Target, a polymerase beta nucleotidyltransferase domain-containing protein from the Parcubacteria group: MVDIKNVKPQIEKLAKRYNLALLVLFGSQATGLTHKESDVDVAYYSHGKLDFNHEILLNADLTGIFRNDKVSLINLKTASPLIAKEIVSKGVVLHTDDNFLFSQLYARVLRMYEEASPIFELRRQYLDYKIAKYRHV

Starting binder, a nanobody numbered sequentially along its chain: EVQLVESGGGLVQTGDSLRLSCAASGSDFSDYAMAWFRQAPGKQRELVARVSSNGYPGYADFAKVRFTISRDTAKQTVYLQMSSLRPEDTAVYYCAVYVNGESYWGQGTQVTVSS

The site is mostly helical, comprising target residues 16–19 and a stretch from N53 to D69. Initially, the binder's CDR1 meets target R17, L57 and D61, its CDR2 lies along A60 to D69, and its CDR3 reaches Y18, L50 and H54. Framework residues cover target N53 and I56. All structures and binding effects are computed, and none is measured. Each trial mutates the binder and is compared with the parent sequence, the best design up to that point.

Trial 1 combines Y56Q in CDR2 with Y98H and N100S in CDR3, which would probably improve binding greatly. Q56 gives up the tyrosine's contacts with target T63, G64, R67 and D69. H98 keeps Y18 and L50 but releases H54, which binder Y104 and W105 now engage, while S100 grazes R17. The gain may reflect a resettling of CDR3, though no single mutation can be credited. All three are carried forward.

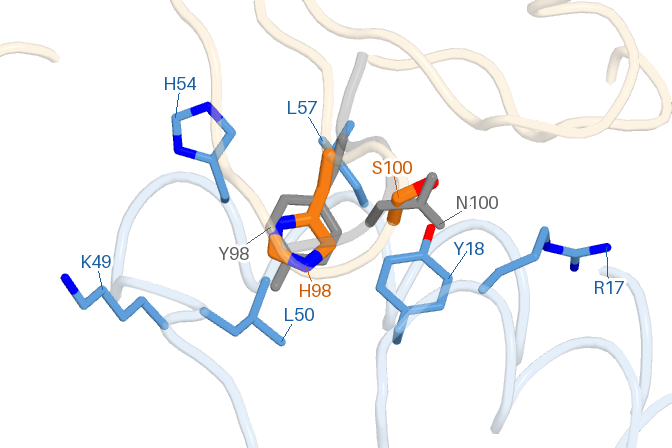
Y98H and N100S near target R17, Y18, L50 and H54, with old side chains gray, new ones orange and target residues blue. In every panel, a dashed line is a polar contact in that particular model; only those that persist from model to model count as bonds in the text.

Trial 2 tests A33I in CDR1 and H98T. Relative to the parent sequence, they make a far poorer predicted binder, with no reliable placement on the target. Isoleucine may crowd the spot where A33 meets target L57, and threonine may be too short to replace the ring against Y18 and L50.

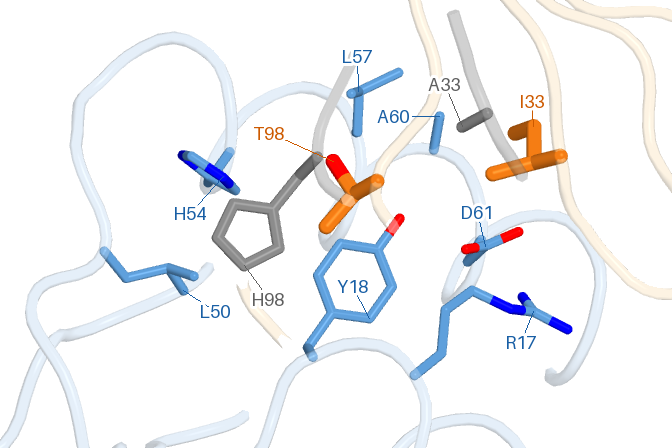
A33I and H98T with target Y18, L50, L57 and D61.

Trial 3 introduces D31W, S52G and A96V, one in each CDR, and the complex is predicted to weaken sharply. In the parent sequence, the D31 backbone hydrogen-bonds to target R17, S52 rests against A60, and A96 lies at the edge of H54 and L57. Added bulk or a looser CDR2 could be responsible, but the variant's pose is too uncertain to tell.

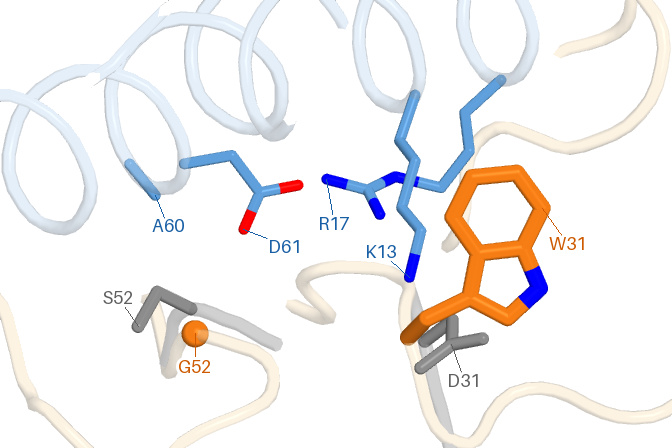
D31W and S52G overlaid on the parent pose, near target R17 and A60.

In trial 4, the D31E, S53E and V97I variant has a much weaker predicted interaction and no dependable binding mode. Binder S53 hydrogen-bonds to target D61, so glutamate plausibly replaces a donor with a repelling charge. The changes beside target R17 (D31E) and near H54 and L57 (V97I) are milder but may contribute.

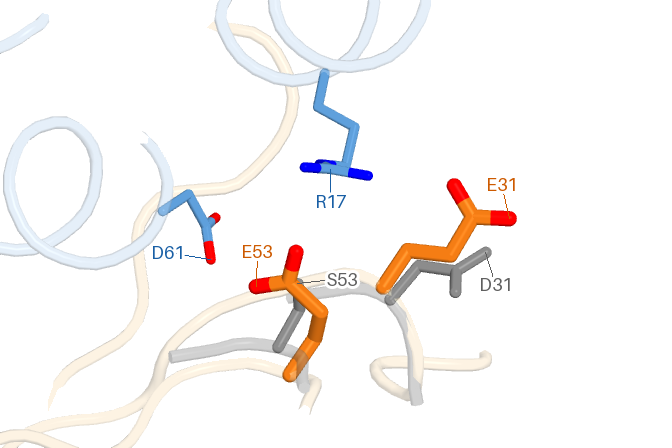
S53E and D31E overlaid on the parent pose, beside target D61 and R17.

Trial 5 makes D31L, R50M and Y104R, which would probably compromise binding severely. No convincing complex emerges. Methionine cannot reproduce the hydrogen bond from binder R50 to target T63, and leucine removes a negative charge near R17. Y104 binds target H54 through its backbone, so its side chain's role is unclear.

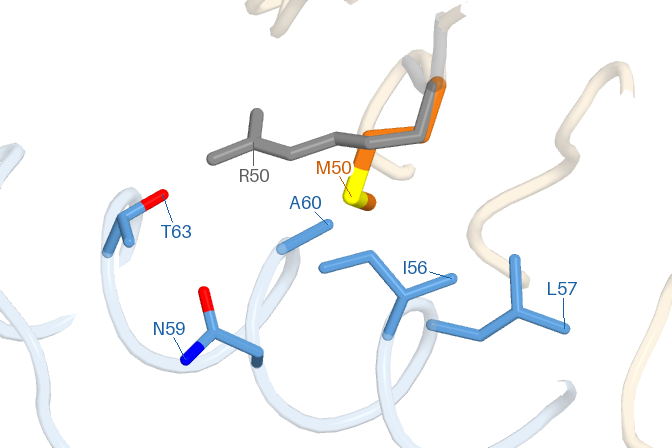
R50M overlaid on the parent pose, near target A60 and T63.

Trial 6 tests D31N, S100A and G101D, giving a far poorer predicted binder whose position is unresolved. Binder S100 and G101 only brush target R17, with G101 also near N19 and K49, so these contacts explain little. Every variant that replaces D31 fares badly, but always alongside other mutations.

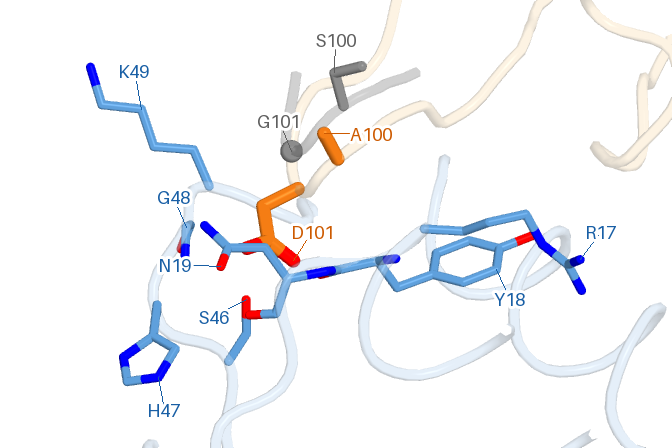
G101D and S100A overlaid on the parent pose, near target R17, N19 and K49.

Trial 7 makes Y104R alone, at the end of CDR3, and the modelled complex strengthens. The backbone hydrogen bond to target H54 disappears, and arginine makes no lasting contact. Meanwhile, binder A33 shifts from target L57 to A60 and D61, hydrogen-bonding to D61 through its backbone, and D31 releases R17. The benefit therefore appears indirect, and suggests that the other mutations caused the loss in trial 5. Y104R is carried forward.

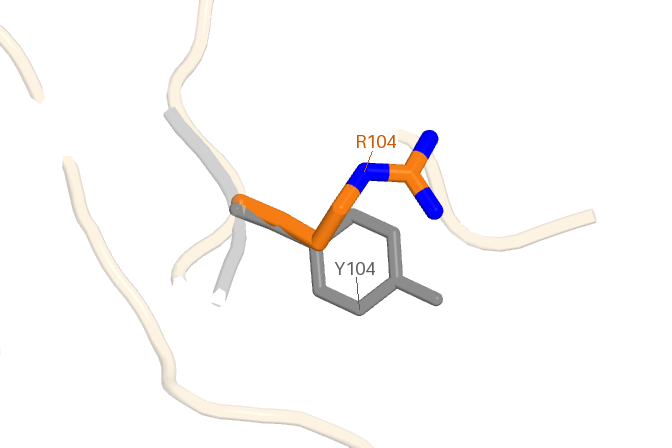
Y104R, with the old binder overlaid on the new pose and no target residue near enough to draw.

In trial 8, the R50W variant in CDR2 has a weaker predicted interaction. Tryptophan keeps arginine's contact with target A60 and adds I56, but binder F37 loses I56, H98 loses L57, and S103 loses its backbone hydrogen bond to H54. The rigid ring seems to displace its neighbors, offsetting the surface it adds.

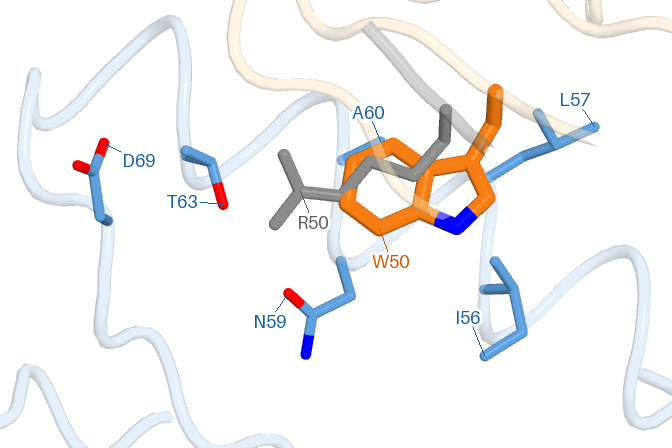
R50W among target I56, L57, A60 and T63.

Trial 9 pairs Y32L in CDR1 with N54L in CDR2, which would probably compromise binding. L32 still lies against target R17, and L54 fits more closely against G64 and R67 than asparagine does. Extra contact is not enough here, perhaps because leucine suits these polar surroundings poorly or because R17 prefers an aromatic face.

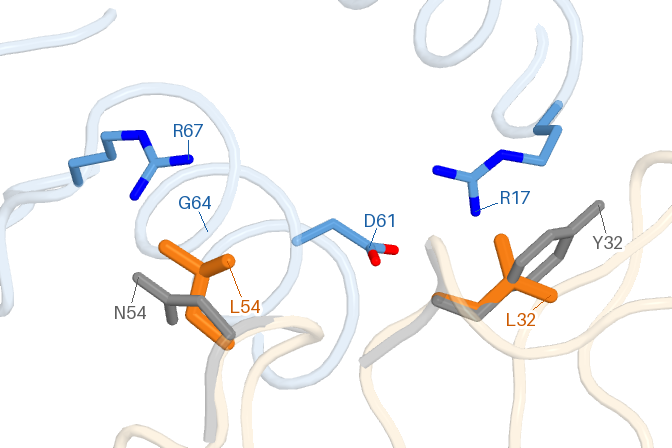
Y32L and N54L with target R17, G64 and R67.

Trial 10 tests Y32F, A96N and G101A, which yield a far poorer predicted binder. F32 retains target R17, and N96 remains marginal to L57. The clearest local change is that A101 loses the backbone-to-backbone hydrogen bond that G101 now makes with R17. That loss may matter, as may burying a polar asparagine, but neither is isolated.

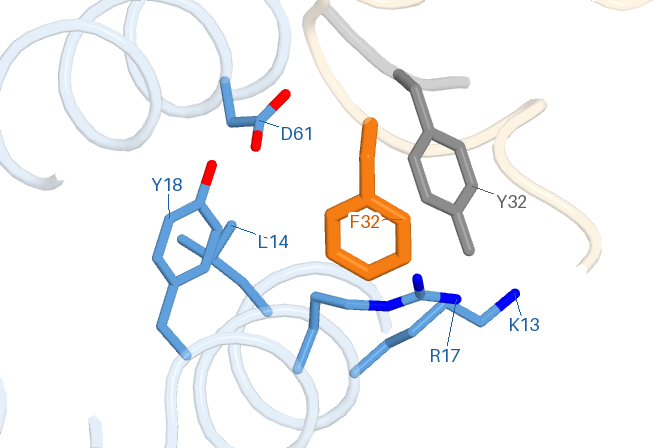
Y32F near target K13, R17 and Y18.

Trial 11 restores the starting residues through Q56Y, H98Y and S100N, and the complex is predicted to remain about as stable. Y56 spreads over target T63 and R67 to D69, hydrogen-bonding to the R67 backbone, while Y98 covers much the same surface as histidine and N100 still grazes R17. With R104 present, the advantage seen in trial 1 is no longer evident. The parent sequence is kept.

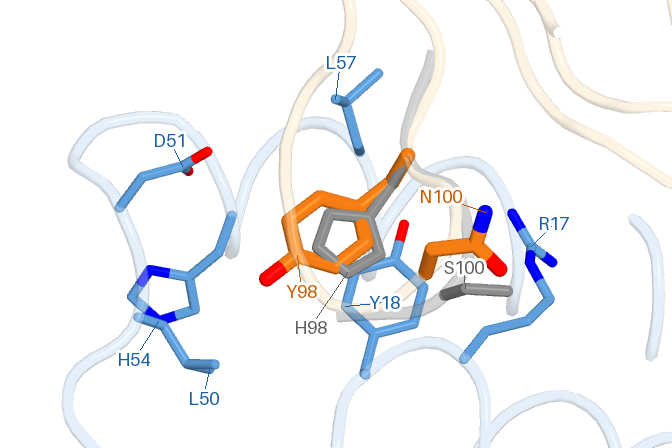
H98Y and S100N with target R17, Y18, H54 and L57.

In trial 12, the M34D, R50Q and V99G variant has a greatly weakened predicted interaction and cannot be placed with confidence. M34 and V99 only skim target L57 and R17, respectively, while R50 rests on A60. Position 34 normally points into the nanobody core, so a charge there may disturb the fold.

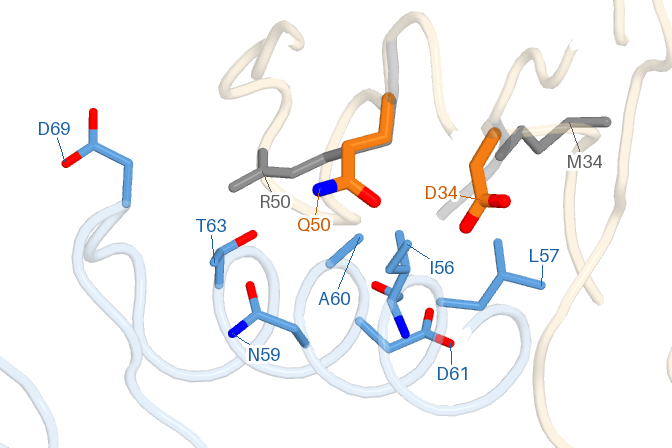
R50Q and M34D overlaid on the parent pose, near target L57 and A60.

Trial 13 makes S103P in CDR3, which would probably compromise binding severely. Serine lies against target H54 and hydrogen-bonds to it through both backbone and side chain, whereas proline contacts only L57. Leaving H54 altogether, together with proline's constraint on the backbone, plausibly accounts for the drop.

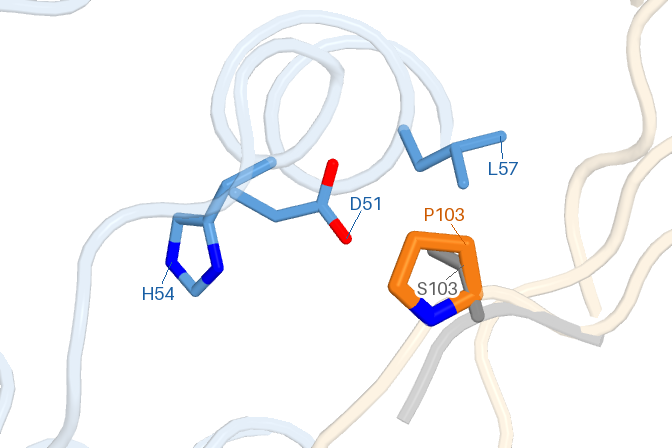
S103P beside target H54 and L57.

Trial 14 tests G101Q and S103I, which make a better predicted binder than the parent sequence. Q101 preserves the backbone pairing with target R17 and adds contact with N19. I103 forgoes serine's hydrogen bonds but spans N53, H54 and L57, while binder H98 releases H54 and W105 releases N53. Nonpolar coverage of H54 thus appears able to replace hydrogen bonding, although the two mutations are not separated. Both are carried forward.

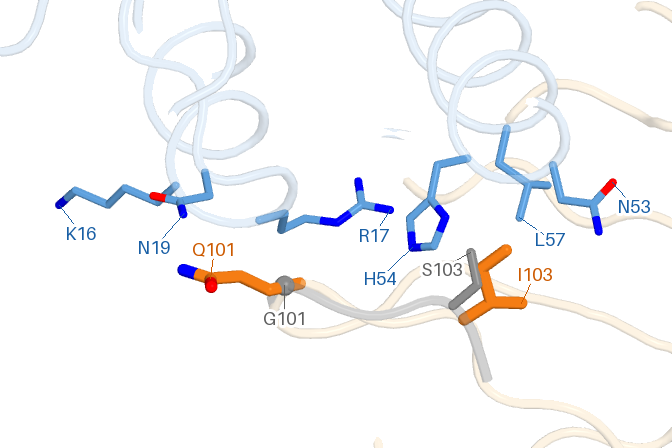
G101Q and S103I with target R17, N19, N53, H54 and L57.

Trial 15 makes S52T in CDR2, and the modelled complex stays about as strong. Threonine keeps target T63 and reaches G64, but binder Q56 loses T63. The extra methyl group seems merely to redistribute contact, and serine is kept.

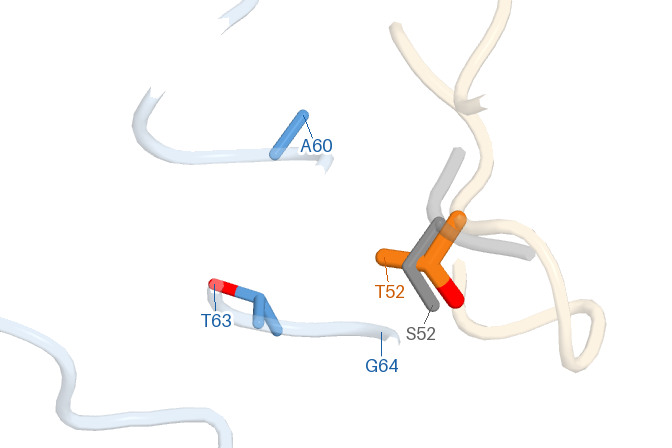
S52T near target A60, T63 and G64.

In trial 16, the A33W, R50F and Q56T variant has a much weaker predicted interaction, with no trustworthy pose. Binder A33 and R50 both meet target A60, so two large rings probably overfill that space. The effect of shortening Q56 beside T63 cannot be distinguished.

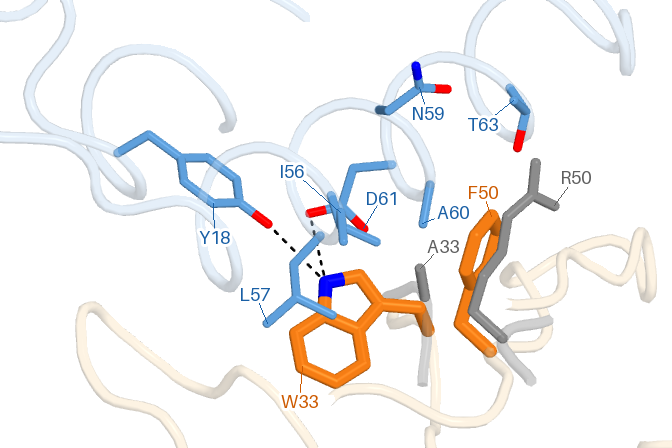
A33W and R50F around target L57, A60 and D61.

Trial 17 combines A33K and Q56F, which would probably compromise binding severely, and the docking is again uncertain. Lysine might seem a partner for target D61, but A33 already sits close against it, with its backbone engaged. Because an aromatic residue at 56 is tolerated in trial 11, crowding at 33 is the likelier cause.

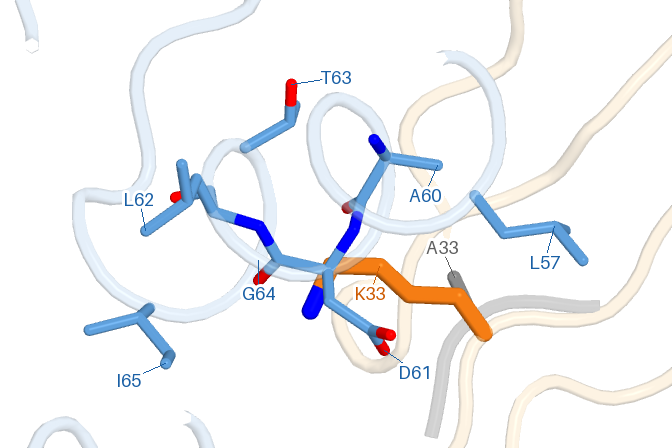
A33K overlaid on the parent pose, near target A60 and D61.

Trial 18 tests Y32F and H98P, giving a poorer predicted binder. F32 adds target K13 to its R17 contact, and binder D31 forms a salt bridge with K13. P98 retains histidine's contacts with R17, Y18 and L57, but A33 loosens against D61 and S52 leaves T63. These exchanges do not clearly explain the decline.

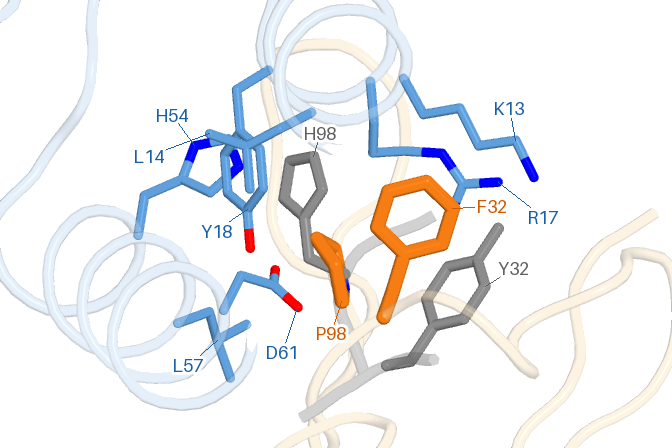
H98P and Y32F with target K13, R17, Y18 and L57.

The best design overall is that of trial 14, carrying Y56Q, Y98H, N100S, G101Q, S103I and Y104R. It is predicted to bind far better than the start, with a confidently modelled interface.

Final sequence: EVQLVESGGGLVQTGDSLRLSCAASGSDFSDYAMAWFRQAPGKQRELVARVSSNGQPGYADFAKVRFTISRDTAKQTVYLQMSSLRPEDTAVYYCAVHVSQEIRWGQGTQVTVSS

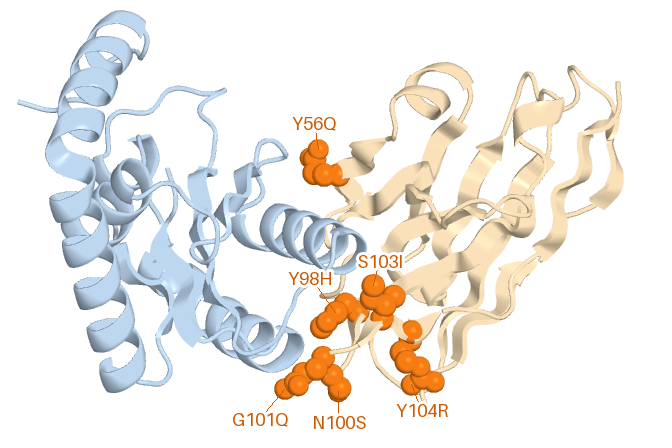
The final complex, with the target pale blue, the binder pale orange and side chains that differ from the start as orange spheres.

The predictions favor a binder that holds target R17 and Y18 while fitting closely along N53 to T63. Around R17, they favor tyrosine at binder position 32, histidine or tyrosine at 98, and backbone hydrogen bonds from 98 and 101, with Q101 also reaching N19. Along the helix, they favor a small alanine at 33 against A60 and D61, a flexible arginine at 50, and a nonpolar isoleucine at 103 over N53, H54 and L57, while framework F37 and L47 cover I56. Position 52 accepts serine or threonine, position 56 appears permissive, and arginine is preferred to tyrosine at 104 despite making no steady contact.

The clearest substitutions to avoid are tryptophan at 50 and proline at 103. Evidence from combined mutations also argues against bulk at 33, charge at 34 and an acidic residue at 53 facing target D61. Added contacts alone do not reliably improve predicted binding at this site.